The target here is a ferredoxin from Turicibacter, and the binder is a nanobody, a single antibody domain that reaches its target mainly through three loops, CDR1, CDR2 and CDR3. Every structure and every binding effect described below is a computational prediction; nothing has been measured.

Target sequence: MSTRYQECVDECLACMKACNFCFNACLIDDHMEPFAHCIHLTKDCADICSFVAKALSSQTNFKNQLCQVCAEICRVCSVECMKHAHTYQHCLRCAQACESCAIACDKVLEVY

Starting nanobody: EVQLVESGGGLVQAGGSLRLSCVASGIDFSLKNVAWYRQPPGNERDWVATIFSTRIYYADSVKGRFTVSRDNAKNTLYLQMNSLEPEDTATYYCWDLRRNIWGQGTLVTVSS

The two are predicted to dock like this:
Amino acid sequence: MSTRYQECVDECLACMKACNFCFNACLIDDHMEPFAHCIHLTKDCADICSFVAKALSSQTNFKNQLCQVCAEICRVCSVECMKHAHTYQHCLRCAQACESCAIACDKVLEVY
Amino acid sequence: EVQLVESGGGLVQAGGSLRLSCVASGIDFSLKNVAWYRQPPGNERDWVATIFSTRIYYADSVKGRFTVSRDNAKNTLYLQMNSLEPEDTATYYCWDLRRNIWGQGTLVTVSS
Repeated sequence: MSTRYQECVDECLACMKACNFCFNACLIDDHMEPFAHCIHLTKDCADICSFVAKALSSQTNFKNQLCQVCAEICRVCSVECMKHAHTYQHCLRCAQACESCAIACDKVLEVY
Repeated sequence: EVQLVESGGGLVQAGGSLRLSCVASGIDFSLKNVAWYRQPPGNERDWVATIFSTRIYYADSVKGRFTVSRDNAKNTLYLQMNSLEPEDTATYYCWDLRRNIWGQGTLVTVSS
């Protein structure tokens, strides 16, 4: 597995962890309503990142399609988390991890 | 000590333009993960725009009117604000996401 694919796997796993932590932190907050979009997007982002990490590790024939979707979901999630990042550290960390993962997915796509 | 210093704020009439600068001082500094936020008088701080490495994201309220740029040789982040409206009146802050360092802010007042 090339260096860029290994980086993408690693970034997807890190993003999955950050998104799951943020998802749970938003859910247990006393005022969940401001986090409704963040909760949904962090769940979607964690799920796609987990799947892409597994698929790339097993040399999927669909790496371009999967990395494209993953990068798009990660960027949308990152933007949503930035709305709360100045107050909530878990949102800042999630936004940063999502952007780093999107960049890694883009590098896989640029080969083609 | 690393510091961020915003400048370029002032009084401007509606429809006008203004360019804000954020200069990073201190030891070696990279403008790869930086953001602009604003705080309208009496309100909470709002996200304006973020640079994540090579991508720039904007809040919906400023898309098409505001442009972020940077000059890495000068360690300077810029916010070009066009078609200003009274609702853009706020103290504008730059934020280094990696170091979690905020500037002191620069006041922009847009008169009717």

Residues are numbered sequentially along each chain, so nanobody numbers may differ from standard antibody schemes.

The nanobody sits on a helical face of the target. The middle of that face is largely greasy, with V79, M82, A85, L92 and A95, plus the aromatic H86. Charged residues surround it: E72, R75, E99, D106 and E110. In the starting model, CDR2 residue F52 packs against M82, A95 and E99, while CDR3 residue W95 covers A85, H86 and L92. Nearby, L97 packs on M82 and its backbone hydrogen-bonds to Q96. Y57 spans R75, V79 and E99, and R55 pairs with D106 while lying close to the like-charged R75. From the framework, Y37, W47 and W102 add contacts around M82 and H86, and the backbone of R45 hydrogen-bonds to H86.

Each variant below is compared with the parent sequence, meaning the best design so far. Try to guess each outcome from the chemistry before reading on.

The first variant is Y57N, in CDR2. It is predicted to bind about as strongly as its parent, which stays in place. Y57 packs on R75, V79 and E99 and hydrogen-bonds to E99. The smaller N57 keeps the hydrogen bond and the V79 contact, and R55 now packs on E99. The retained polar contact may offset the lost aromatic surface.

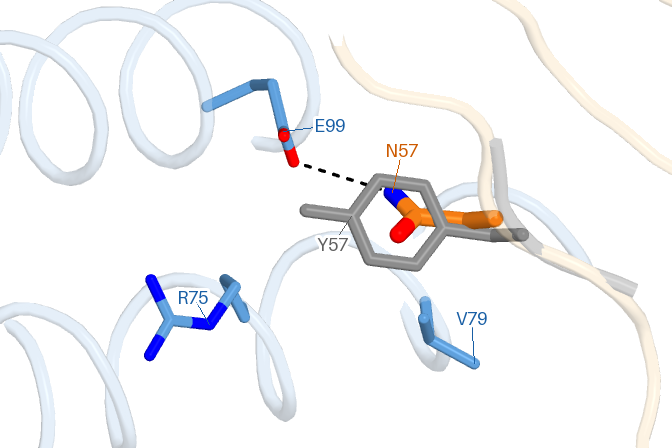
Close-up of Y57N, with the old side chain in gray, the new one in orange and target residues R75, V79 and E99 in blue. Each close-up shows one of several predicted models, with close polar atoms joined by dashes; the text counts only contacts that most of the models share.

Next comes Y57H + L97S, one replacement in CDR2 and one in CDR3. The predicted effect on target engagement is a reduction, and the parent sequence is kept. L97 normally packs on M82, but neither new side chain is placed reliably, so their contacts cannot be read. Serine offers less greasy surface than leucine, a plausible cost beside M82, though the pair leaves the blame unassigned.

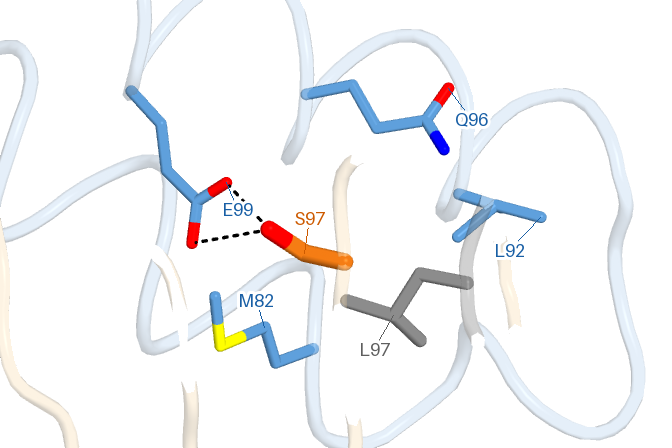
Close-up of L97S beside target residues M82, L92, Q96 and E99.

S53P + R55A changes two CDR2 positions. With this pair, binding is predicted to worsen, so the parent sequence remains. Residue 53 has no steady contact before or after. At 55, the salt bridge to D106 disappears and A55 only grazes R75. Losing that charge pairing may outweigh relief from the like charge of R75. New contacts from F52 to V79 and from T54 to R75 do not rescue the prediction, and the two replacements are not separated.

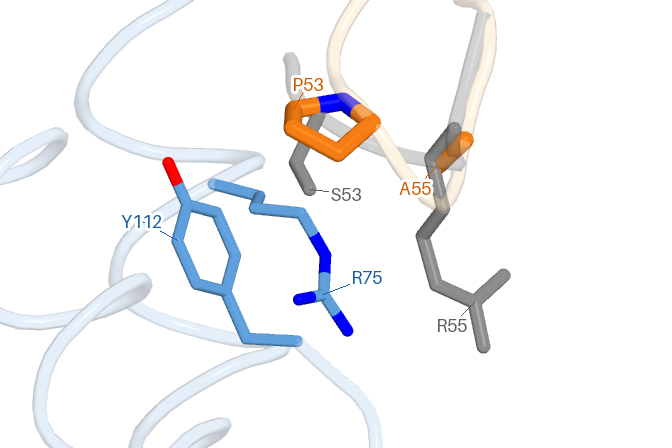
Close-up of S53P and R55A, with the old binder laid onto the new pose and target residues R75 and Y112 drawn.

W95S acts alone, in CDR3. Predicted binding is severely impaired, and the parent sequence stays. W95 lies against A85, H86 and L92, whereas the model gives S95 no dependable position. Serine is small and polar, so it probably cannot replace the broad greasy surface of tryptophan here.

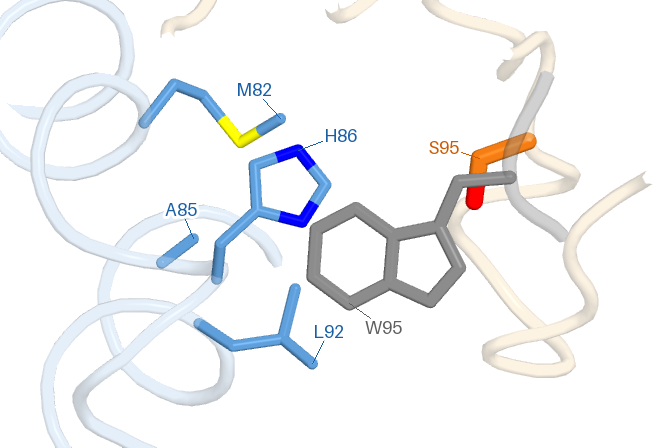
Close-up of W95S with target residues M82, A85, H86 and L92.

A35L + Y57F pairs a CDR1 replacement with one in CDR2. The flag on this variant is a possible affinity loss, and the parent sequence is retained. L35 gains packing on M82, and F52 and L97 also pick up neighbors. F57, however, keeps only V79, losing R75 and both contacts with E99. Phenylalanine lacks the hydroxyl of tyrosine, so the missing hydrogen bond may matter, but A35L could contribute too.

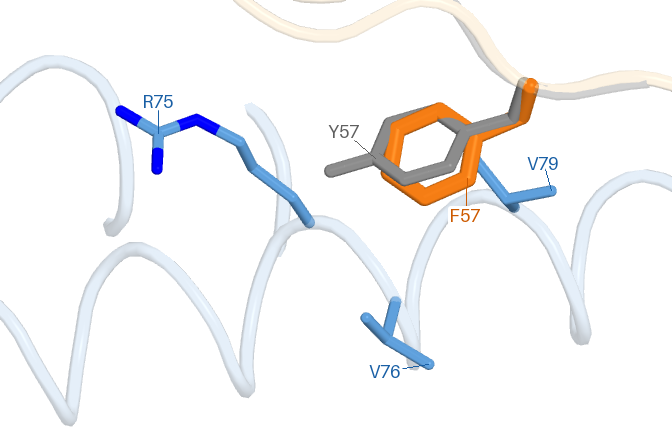
Close-up of Y57F, with the old binder laid onto the new pose and target residues R75, V76 and V79 drawn.

F52E + Y57R puts two charged side chains into CDR2. The predicted outcome for target engagement is a large loss, and the parent sequence stays. F52 had packed on M82, A95 and E99, and Y57 on R75, V79 and E99; neither replacement settles into a trustworthy pose. Like charges offer one reason: E52 would be near E99, and R57 near R75. Their separate effects are unknown.

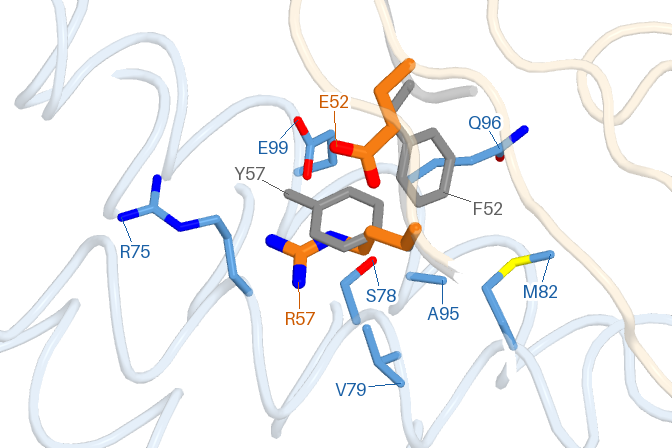
Close-up of F52E and Y57R, with the variant laid onto the earlier pose and target residues including R75, M82, A95 and E99 drawn.

F52S + R98N joins a CDR2 replacement to one in CDR3. This variant is predicted to bind less strongly, leaving the parent sequence unchanged. F52 contributes packing on M82, A95 and E99, while R98 makes only slight contact with Q96. Neither new side chain is modelled confidently. Swapping a large aromatic for a small polar group is the likelier cost, though the pair cannot prove it.

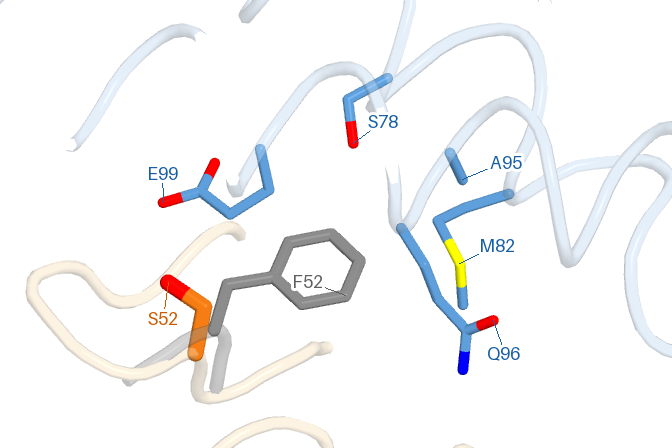
Close-up of F52S, with the variant laid onto the earlier pose and target residues S78, M82, A95, Q96 and E99 drawn.

N33S is a single replacement in CDR1. Target engagement is predicted to improve, and S33 is carried forward in a new parent sequence. N33 had no steady target contact; S33 packs on E99 and hydrogen-bonds to it. T50 also gains V79, and L97 gains A95 and Q96, while the backbone hydrogen bond from R45 to H86 is lost. A small polar side chain seems to suit the space beside this acid.

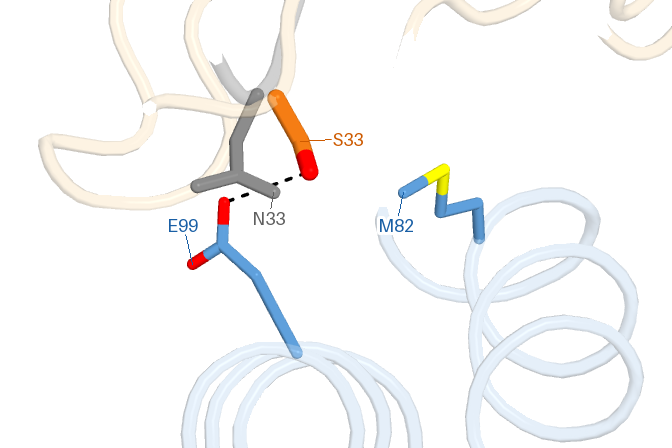
Close-up of N33S, with the old binder laid onto the new pose and target residues M82 and E99 drawn.

F52L + Y57R returns to CDR2. Binding is predicted to worsen greatly, and the parent sequence with S33 stays. In this parent, F52 packs on R75 and E99, and Y57 on V79. Both replacements lack a reliable pose. Arginine brings positive charge near R75, a possible penalty, but leucine's share of the loss remains unclear.

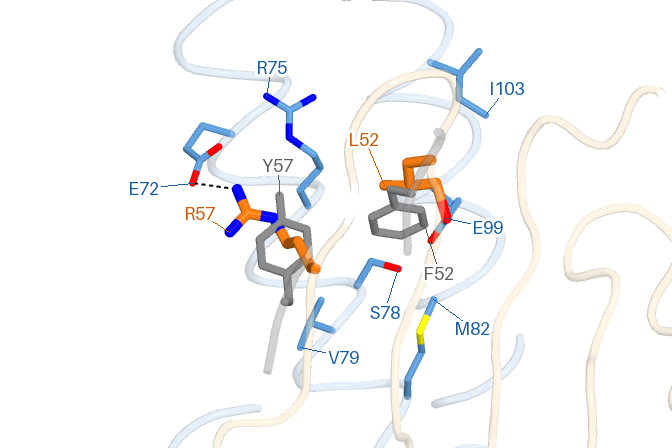
Close-up of F52L and Y57R with target residues including E72, R75, V79, M82 and E99.

R55Q + N100K changes CDR2 and CDR3 together. Predicted binding is preserved, at about the parent's level, and the parent sequence is kept. R55 packs on R75 despite their like charge; neutral Q55 scarcely meets it. K100 likewise has only a slight hold on L92, where N100 had packed. Gains by A35, Y37 and F52 accompany losses by W47, W95 and the backbone of R98, a mixed exchange consistent with little net change.

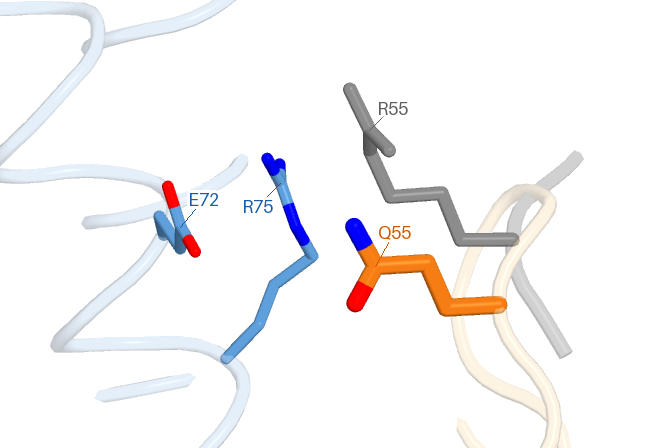
Close-up of R55Q with target residues E72 and R75.

N100W tests a much larger CDR3 side chain. It is flagged for a possible affinity loss, and a large one, so the parent sequence stays. W100 keeps L92 and adds Q89, yet S33 loses its hydrogen bond to E99, T50 loses V79 and W95 loses M82. The added bulk may disturb these neighbors, so more local packing does not guarantee a better interface.

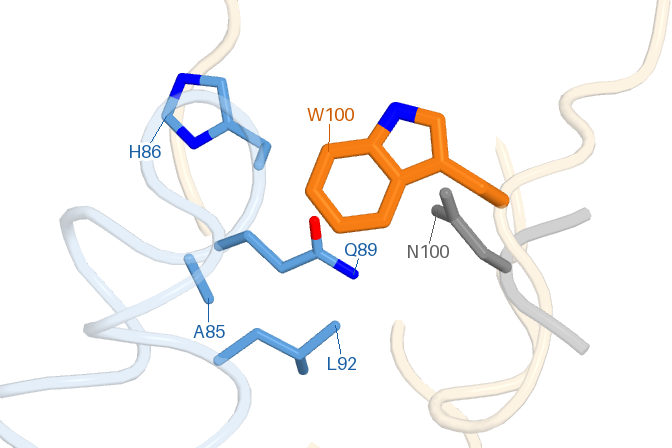
Close-up of N100W, with the old binder laid onto the new pose and target residues A85, H86, Q89 and L92 drawn.

T50M + W95M places methionine in both CDR2 and CDR3. The predicted outcome is essentially no change, and the parent sequence remains. M50 keeps M82 but loses V79; M95 keeps M82 but loses A85 and L92. Y37 gains M82, and the R45 backbone bonds to H86 again. Methionine is also large and greasy, which may explain why this change is tolerated.

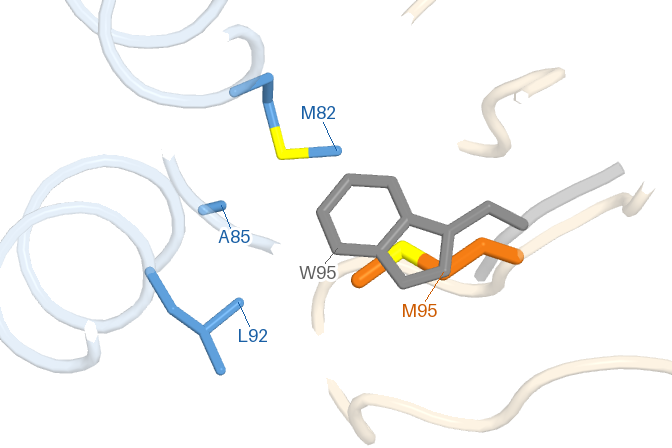
Close-up of W95M with target residues M82, A85 and L92.

S53P + T54K alters adjacent CDR2 positions. This variant is predicted to bind much more strongly, and both replacements enter the new parent sequence. P53 makes no steady contact, whereas K54, replacing a threonine that also had none, packs on D106 and forms a salt bridge with E110. Opposite charge is a natural reason for K54 to help, but proline's contribution is not isolated.

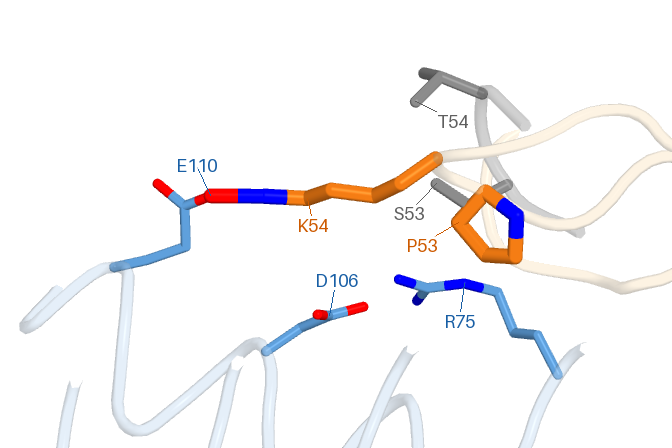
Close-up of S53P and T54K with target residues R75, D106 and E110.

T50Y + Y57V makes one CDR2 side chain larger and another smaller. Target engagement is predicted to fall sharply, so the parent sequence is unchanged. T50 packs on M82; Y57 packs on R75, V76 and V79 and hydrogen-bonds to E72. Neither replacement has a well-supported pose. Valine cannot make a side-chain hydrogen bond, which may hurt, but Y50 may be equally responsible.

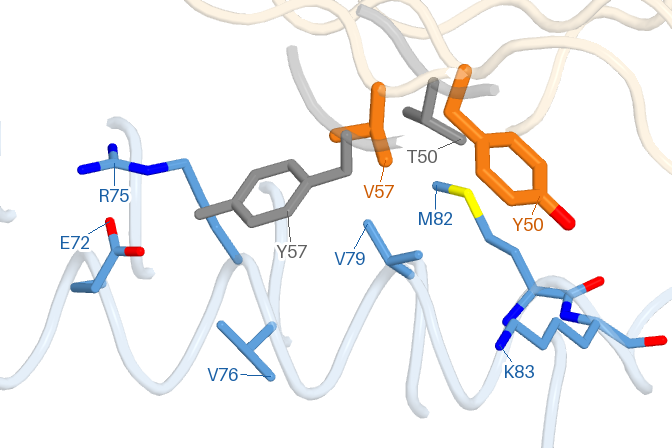
Close-up of T50Y and Y57V with target residues including E72, R75, V79 and M82.

V34M + R55A combines CDR1 and CDR2. Binding is predicted to improve, and both replacements are carried forward. Residue 34 has no steady target contact in either form. R55 gives up a salt bridge with E72, but A55 still packs on R75 without placing a like charge beside it. That relief may help now that K54 engages the acidic patch; M34 may also contribute.

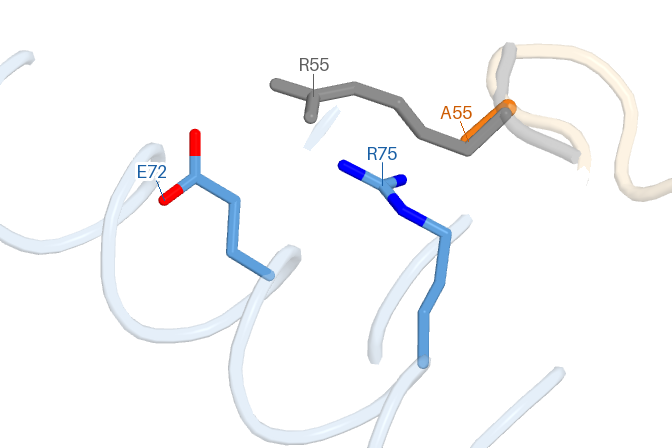
Close-up of R55A with target residues E72 and R75.

A55W + N100V enlarges a CDR2 side chain and makes a CDR3 one greasier. Predicted binding is impaired, and the parent sequence stands. W55 packs on R75 and D106, and V100 keeps L92, but K54 loses its packing on D106, W95 loses M82 and the R98 backbone loses Q96. Bulk at 55 may crowd K54, though the pair does not settle the cause.

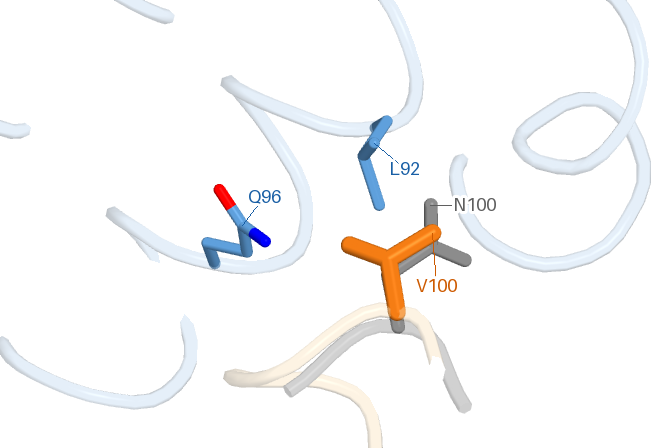
Close-up of N100V with target residues L92 and Q96.

The overall best design therefore carries N33S, V34M, S53P, T54K and R55A, and is predicted to bind far more strongly than the starting nanobody.

Final design: EVQLVESGGGLVQAGGSLRLSCVASGIDFSLKSMAWYRQPPGNERDWVATIFPKAIYYADSVKGRFTVSRDNAKNTLYLQMNSLEPEDTATYYCWDLRRNIWGQGTLVTVSS

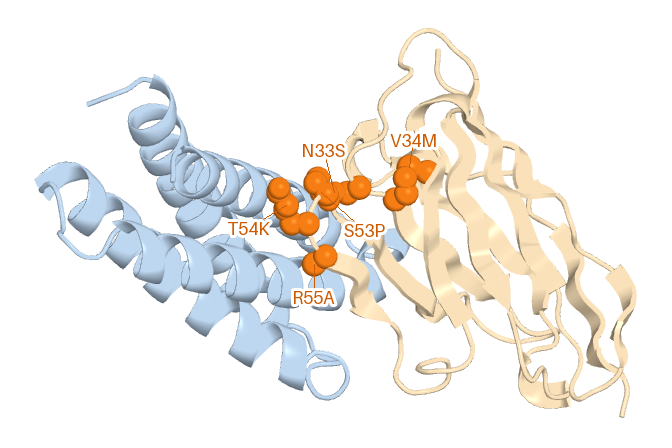
The whole final complex, with the target in pale blue, the binder in pale orange and side chains that differ from the start as orange spheres.

What the predictions favor is a greasy center with well-placed polar and charged contacts around it. Position 95 needs a large hydrophobic side chain over M82 and L92: serine alone is predicted to be very costly, while methionine is tolerated alongside T50M. Position 52 favors phenylalanine, since glutamate, serine and leucine all appear in variants predicted to be weaker, though always with a second replacement. L97 is worth keeping for its packing on M82, A95, Q96 and E99, with the same doubt about its paired test.

At the edge, a small polar serine at 33 suits E99, and a lysine at 54 suits D106 and E110, although it arrived with P53. Position 57 favors a side chain that can hydrogen-bond; asparagine holds level with tyrosine in the predictions, while arginine near R75 looks risky. Position 55 depends on context: alanine accompanies a predicted loss before K54 is present and a predicted gain afterward, and tryptophan appears in a pair predicted to be weaker. At 100, asparagine is a sound choice and tryptophan is best avoided. Above all, judge a replacement by the whole interface, because a new contact can cost several old ones.